# Side-chain changes in a minibinder against a CdiI immunity protein domain

The target was a CdiI immunity protein domain-containing protein from Actinomycetes.

Target sequence: MTGVPGPVARDGGELDGFRIGYLPSDVGDLVSDFASEWEGVTFATRVWERQVEDGHRVDLRVHVLRGDRLGTLAELRDFLAEYHERDPADWALSDFQHVEGPGLIGAVEAFWLFATGVAVNVLTGPEA

Starting binder sequence: GYYEYQLELLDSPMDEFAVVEVDWEPGDGGYDDYDVRINIFRREGDEDRLVKTFVFNVRIPEEELEDKIRRIIRHALQ

Structure prediction before any mutation:
Amino acid sequence: MTGVPGPVARDGGELDGFRIGYLPSDVGDLVSDFASEWEGVTFATRVWERQVEDGHRVDLRVHVLRGDRLGTLAELRDFLAEYHERDPADWALSDFQHVEGPGLIGAVEAFWLFATGVAVNVLTGPEA
Amino acid sequence: GYYEYQLELLDSPMDEFAVVEVDWEPGDGGYDDYDVRINIFRREGDEDRLVKTFVFNVRIPEEELEDKIRRIIRHALQ
Repeated sequence: MTGVPGPVARDGGELDGFRIGYLPSDVGDLVSDFASEWEGVTFATRVWERQVEDGHRVDLRVHVLRGDRLGTLAELRDFLAEYHERDPADWALSDFQHVEGPGLIGAVEAFWLFATGVAVNVLTGPEA
Repeated sequence: GYYEYQLELLDSPMDEFAVVEVDWEPGDGGYDDYDVRINIFRREGDEDRLVKTFVFNVRIPEEELEDKIRRIIRHALQ
């Protein structure tokens, strides 16, 4: 502790070609990486957790998504609504412009289209 | 080394099980290298339908692997 910069000052590393530039200090340090595929889209996923009294709590999830069906921001939104089982009528999202591309942001999630067929989705906290 | 096993997913509201395949090699300092493939199947009538496939690799102690597998399955099914 003494003489060393804060032990939790970490960047998020690289995930499937994307740099996760920094992590907030309140994100846990237990990291799980996995890859999956669903409905023609591949996912490279990193999950940050912390150990709590009787288990683990997810603090952050990052997905890098690749697939031809992710051609526009609207197509990305529709895909993610299906994947995360969001009701479009109740899914409160706002436009935002990420430095890497156009995106949408909500209370616990954000996503943006980096290029045709390539997107990033970030989620905070567990989905109970 | 290589092995596989089935894991019933009792917390799932669907009738699902996982087939877990583990390919591993000894690593440094009490840590082993694991390459894991998991296929999730849902039982529907007389057939098992493949729902999802996911893979990961980790370098961890052997005693931590089962917990890691169960956590990753939970994350992938959310």

All structures and outcomes described here were computed, and no binding measurement backs any of them.

## The helix and strand around target F34 and S32

The binder mutation H75->Y ranked worse than the starting design. In the binder's helix, H75 had rested against target F34 and V47 and hydrogen-bonded to target E49, serving both the nonpolar and the polar side of that patch. The tyrosine design could not be placed reliably on the target, so there were no new contacts to explain the result. The start remained the incumbent, the best design so far.

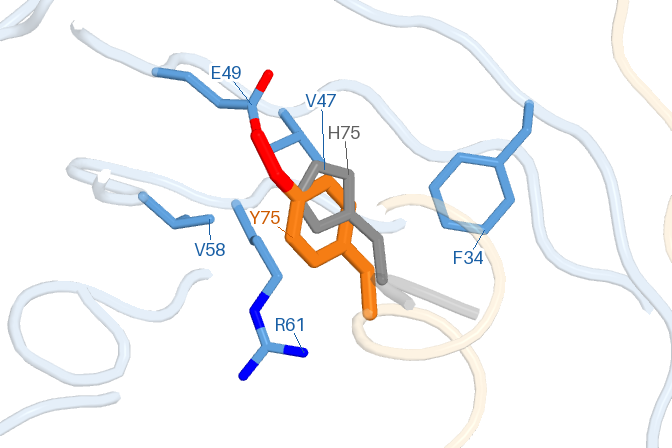
Binder H75->Y, with the old side chain in gray, the new one in orange, and target F34, V47, E49, V58 and R61 in blue. These views use one predicted model apiece and draw its polar contacts as dashes; the text goes by what most predictions agree on, which may be fewer bonds.

With F54->I, in the binder's fourth strand, the modelled interaction got far stronger. The phenylalanine had lain against target S36, whereas the isoleucine met target F34, a more natural partner for a hydrophobic side chain. Along the same strand, binder K52 settled against target W38, and binder T53 gained a main-chain hydrogen bond with target E37. The smaller, beta-branched residue probably let the binder and target strands pair over a longer stretch. This design became the incumbent.

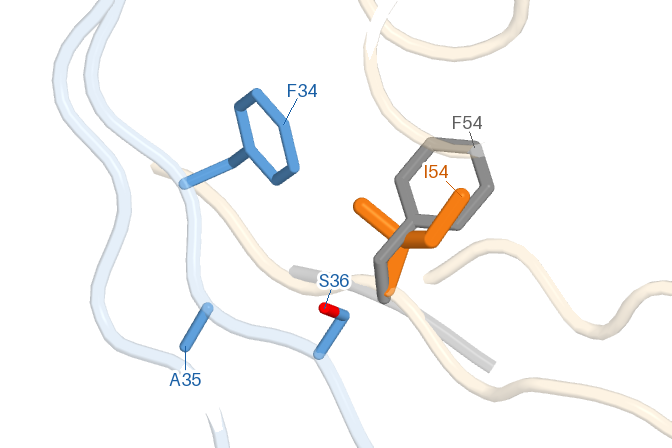
Binder F54->I beside target F34, A35 and S36.

K68->S, in the binder's helix, came out behind in the prediction. The lysine had hydrogen-bonded to the backbone of target V31 and to target S32, against which it also packed. Serine kept no lasting contact with the target. Although it can form hydrogen bonds, it was presumably too short to span the gap, and K68 stayed.

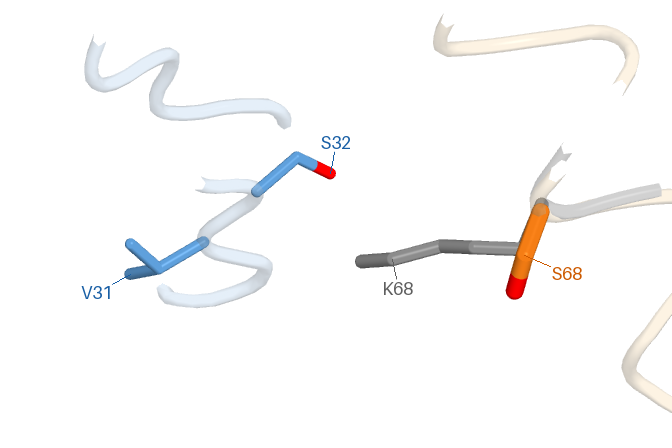
Binder K68->S with target V31 and S32.

The predicted effect of M14->Y + R74->N was positive. In a binder loop, M14 had made no stable contact, and the tyrosine that replaced it reached target E85 with a hydrogen bond. In the helix, asparagine gave up the salt bridge from binder R74 to target E49 and found no other partner, while binder H75 lost some packing against that glutamate. The new loop contact may have outweighed these losses, but neither mutation was tested alone, so the credit could not be assigned. Both were carried forward.

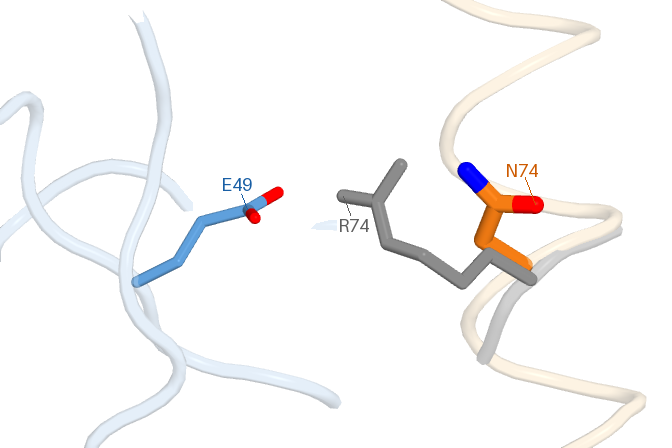
Binder R74->N, one mutation of the pair, with target E49.

Back at binder position 68, K68->W was predicted to be damaging. The incumbent's lysine hydrogen-bonded to target S32, whereas the tryptophan only leaned against it. Binder R71 picked up a hydrogen bond to that serine and binder H75 packed against target E49, evidently without making up the difference. Together with the serine result, this suggested that the position needed a polar group delivered to the right place, which bulk could not supply. The lysine was kept.

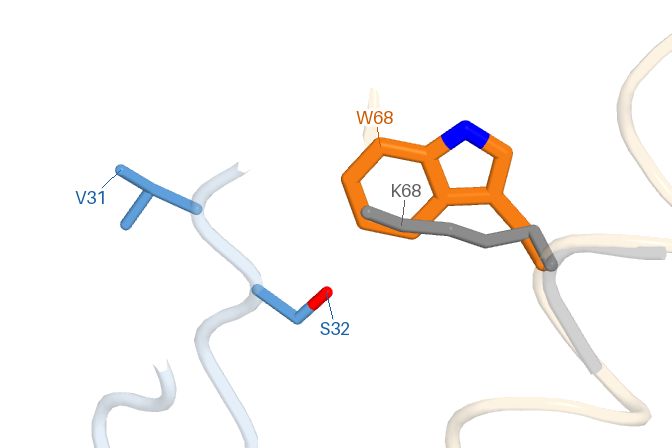
Binder K68->W near target V31 and S32.

## Around target W38, Y83 and S32

K52->M, in the binder's fourth strand, ranked far better. The lysine had lain along target W38 and hydrogen-bonded to target Y83. Methionine preserved the tryptophan contact, and target Y83 now formed a hydrogen bond with the backbone of binder A76. A likely reading was that a flexible, uncharged chain suited the aromatic surface without the cost of partly burying a charge, although the rearranged hydrogen bond may also have helped. This design took over as the incumbent.

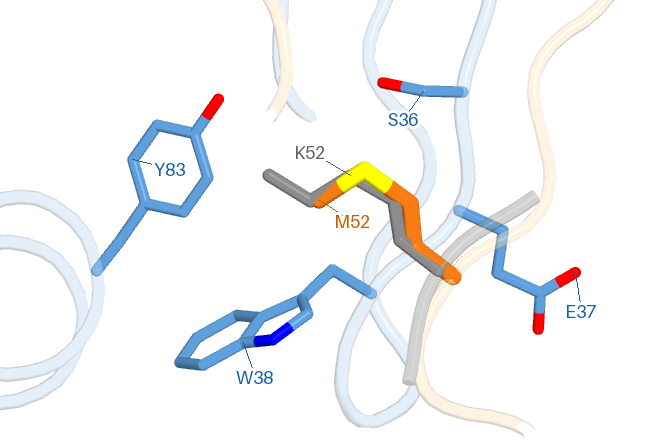
Binder K52->M among target S36, E37, W38 and Y83.

The helix mutation K68->Q was predicted to be tolerated, ranking about level with the incumbent. Glutamine hydrogen-bonded to target S32 just as lysine had. Since serine and tryptophan had both lacked that bond and both fallen behind, reach and polarity seemed to matter more here than positive charge. With nothing gained, the incumbent stood.

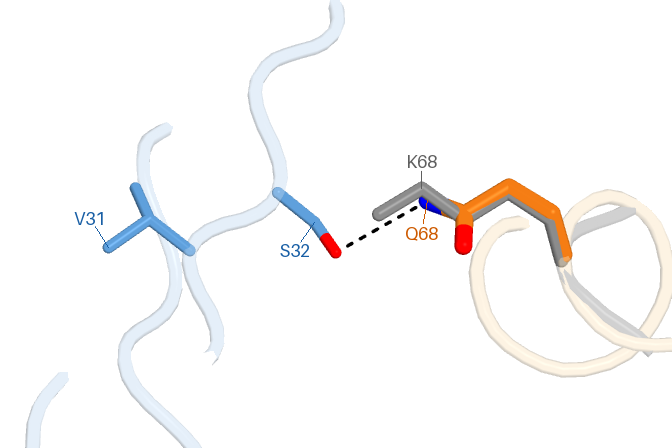
Binder K68->Q alongside target V31 and S32.

A76->G, near the end of the binder's helix, left the modelled interaction about as strong as before. Removing the methyl group removed its contact with target F34, but the hydrogen bond to target Y83 survived, as it came from the main chain. Binder I72 also gained a contact with target S32. The methyl group apparently contributed little, or its loss was offset, and alanine stayed in the incumbent.

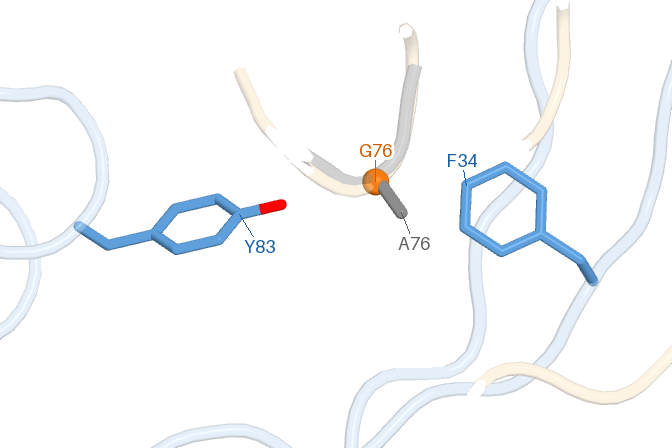
Binder A76->G with target F34 and Y83.

## The strand pairing and the helix beside target H56

In the binder's fourth strand, T53->Y came out even in the prediction and was not retained. Both residues paired through the backbone with target E37. The tyrosine additionally packed against that glutamate and hydrogen-bonded to it, while binder M52 came to touch target S36 and binder R71 packed against target E49. The richer set of contacts brought no advantage, which suggested that the main chain did the important work at this position.

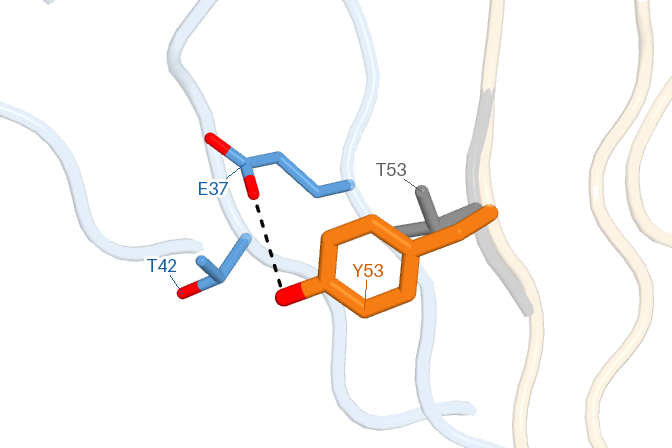
Binder T53->Y with target E37 and T42.

The predicted effect of R71->H, in the helix, was neutral. Arginine had formed a salt bridge with target E49 and rested against target H56. Histidine packed against both and replaced the salt bridge with a hydrogen bond. A full ion pair thus appeared dispensable when the same partners were engaged another way. The incumbent kept R71.

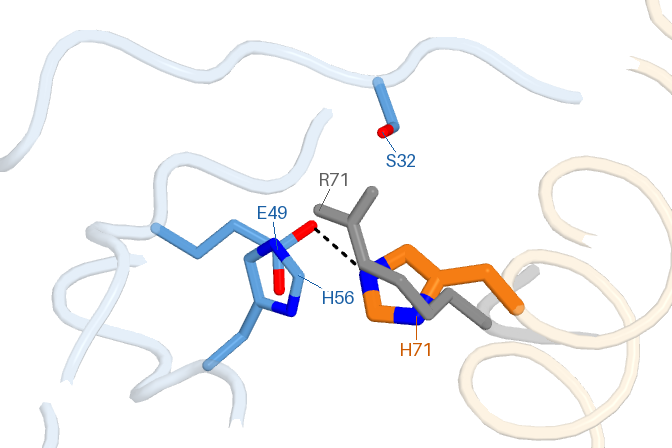
Binder R71->H among target S32, E49 and H56.

D67->E, a turn earlier in the binder's helix, ranked about the same as the incumbent. Aspartate had only grazed target H56, and glutamate did no more. Lengthening the side chain while keeping its charge changed little at this fringe of the interface, and the mutation was left behind.

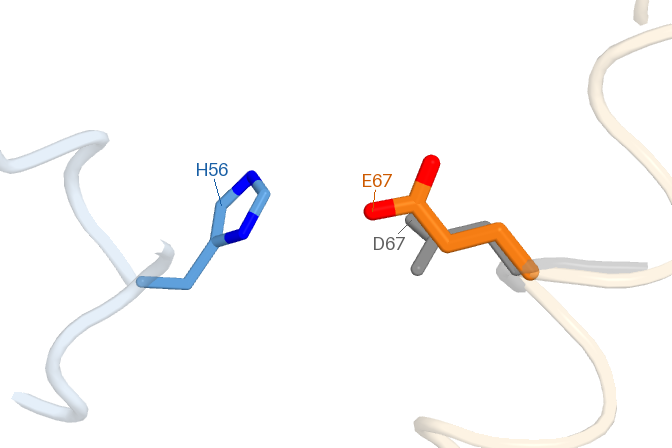
Binder D67->E next to target H56.

With V55->F, in the fourth strand, the modelled interaction was essentially unchanged. Binder V55 had both touched target A35 and paired with it through a main-chain hydrogen bond. Phenylalanine lost the packing but held the hydrogen bond, so here too the strand register seemed to count for more than the side chain. Valine remained.

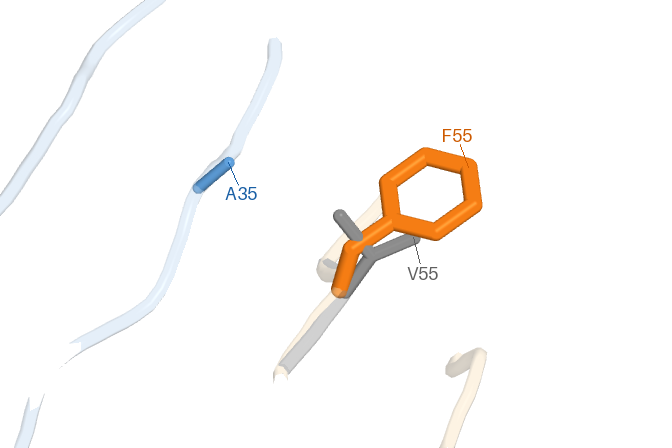
Binder V55->F opposite target A35.

R49->I, earlier in the same binder strand, came out neither ahead nor behind in the prediction. The arginine had made a salt bridge with target E39, and isoleucine had no persistent contact at all. Salt bridges open to water often yield little net energy, which may explain why this one could be spared. The incumbent was unchanged.

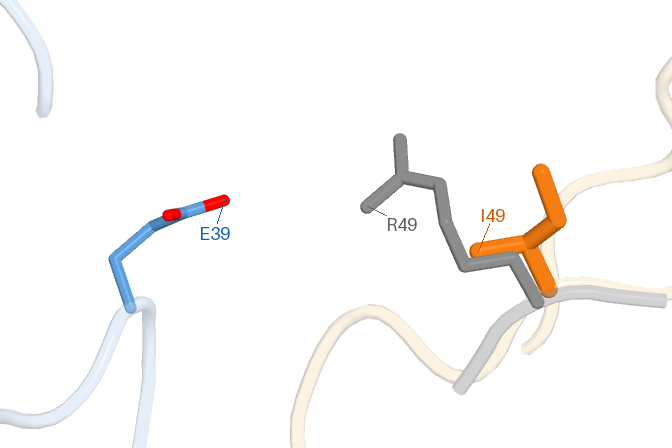
Binder R49->I with target E39.

## The fourth strand and the binder's C-terminal end

The pair M52->Y + Q78->L ranked far worse and was dropped. In the binder's strand, tyrosine still lay against target W38, as methionine had, and it added packing and a hydrogen bond with target Y83. At the binder's C terminus, Q78 had brushed target R61 and Y83, while leucine brushed only R61. These contacts did not account for so large a fall. A rigid ring might have fitted poorly between the target's aromatic residues, but this design alone could not separate the two mutations.

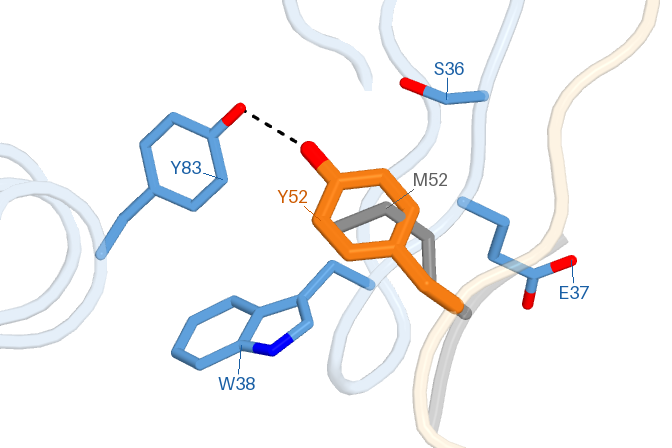
Binder M52->Y, one mutation of the pair, with target S36, E37, W38 and Y83.

V55->T + H75->Y was predicted to be tolerated, with no gain over the incumbent, and was not carried forward. In the strand, threonine kept the backbone pairing with target A35 but lost valine's packing. In the helix, tyrosine reproduced the histidine's contacts with target F34, V47 and E49, including the hydrogen bond to the glutamate. It also reached target V58 and made a backbone hydrogen bond to target R61. H75->Y had ranked worse in the starting design, so its effect evidently depended on context. The mutations accumulated since may have held the binder in place well enough to accommodate the larger ring, though a role for binder T55 could not be excluded.

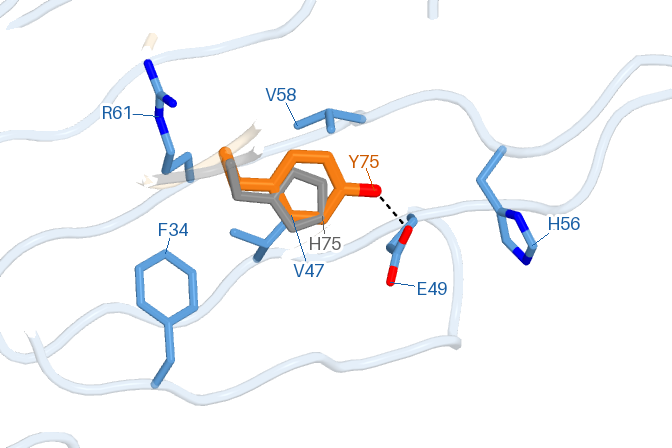
Binder H75->Y, one mutation of the pair, with target F34, V47, E49, H56, V58 and R61.

Q78->L on its own ranked level with the incumbent, which stayed in place. The binder's terminal residue still skimmed target R61 and traded a faint contact with target Y83 for one with target H84. This pointed to M52->Y as the likely cause of the earlier pair's large fall, unless the two mutations were harmful only together.

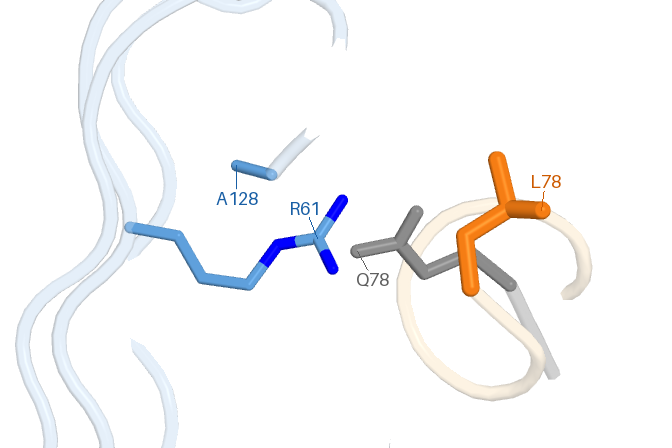
Binder Q78->L with target R61 and A128.

For V55->E, in the fourth strand, the predicted effect was negligible, and valine was retained. Like phenylalanine and threonine before it, glutamate lost the side-chain contact with target A35 and preserved the main-chain hydrogen bond. Aromatic, polar and acidic residues had now all been accepted there, as would be expected of a position that worked through its backbone.

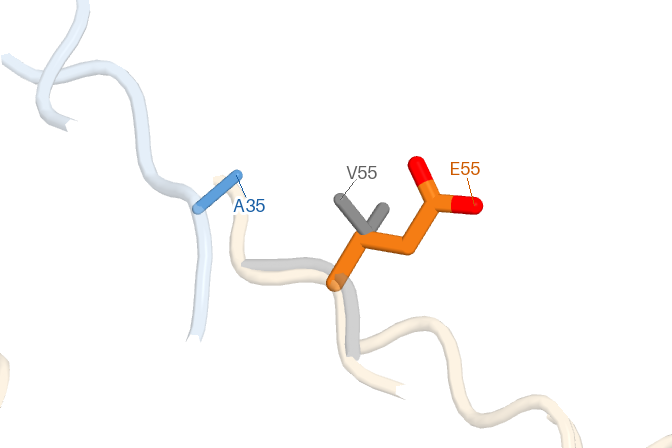
Binder V55->E across from target A35.

## The interface as a whole

The best design overall carried M14->Y + K52->M + F54->I + R74->N. It ranked far better than the start, and its interface was predicted with confidence.

Final binder sequence: GYYEYQLELLDSPYDEFAVVEVDWEPGDGGYDDYDVRINIFRREGDEDRLVMTIVFNVRIPEEELEDKIRRIINHALQ

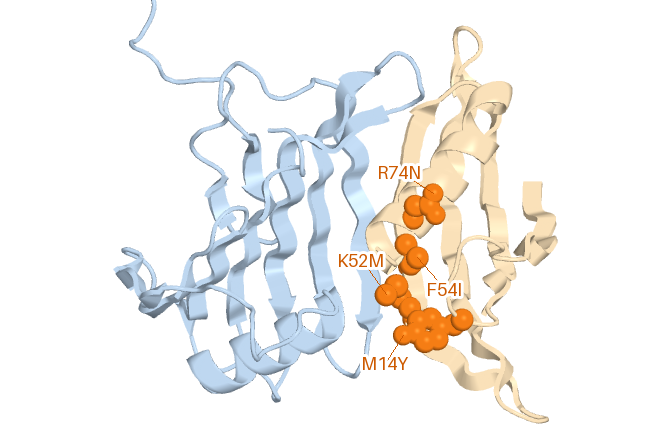
The whole final complex, with the target in pale blue, the binder in pale orange, and the side chains that differ from the start as orange spheres.

The predictions favored a binder that paired a strand with the target and gathered side chains around target F34. Binder positions 53 and 55 supplied the backbone hydrogen bonds to target E37 and A35, and accepted varied side chains. Binder I54, F56, I72, H75 and A76 covered target F34, although F56 and I72 were never varied. The clearest preferences were for a compact, branched hydrophobic residue at binder position 54 and a flexible, nonpolar one at 52, against target W38.

Around that core, the predictions favored a long polar side chain at binder position 68, either lysine or glutamine, to hydrogen-bond with target S32. Arginine or histidine served at binder position 71, facing target E49 and H56. Binder position 75 suited a ring that could both pack and hydrogen-bond to target E49, with histidine the safer choice. Binder Y14, reaching target E85, was favored together with N74.

The binder residues to avoid, by these predictions, were phenylalanine at 54, lysine and probably tyrosine at 52, and serine or tryptophan at 68. The changes tried at binder positions 49, 67 and 78 made little difference by themselves, and added contacts alone were a poor guide to a stronger modelled interaction.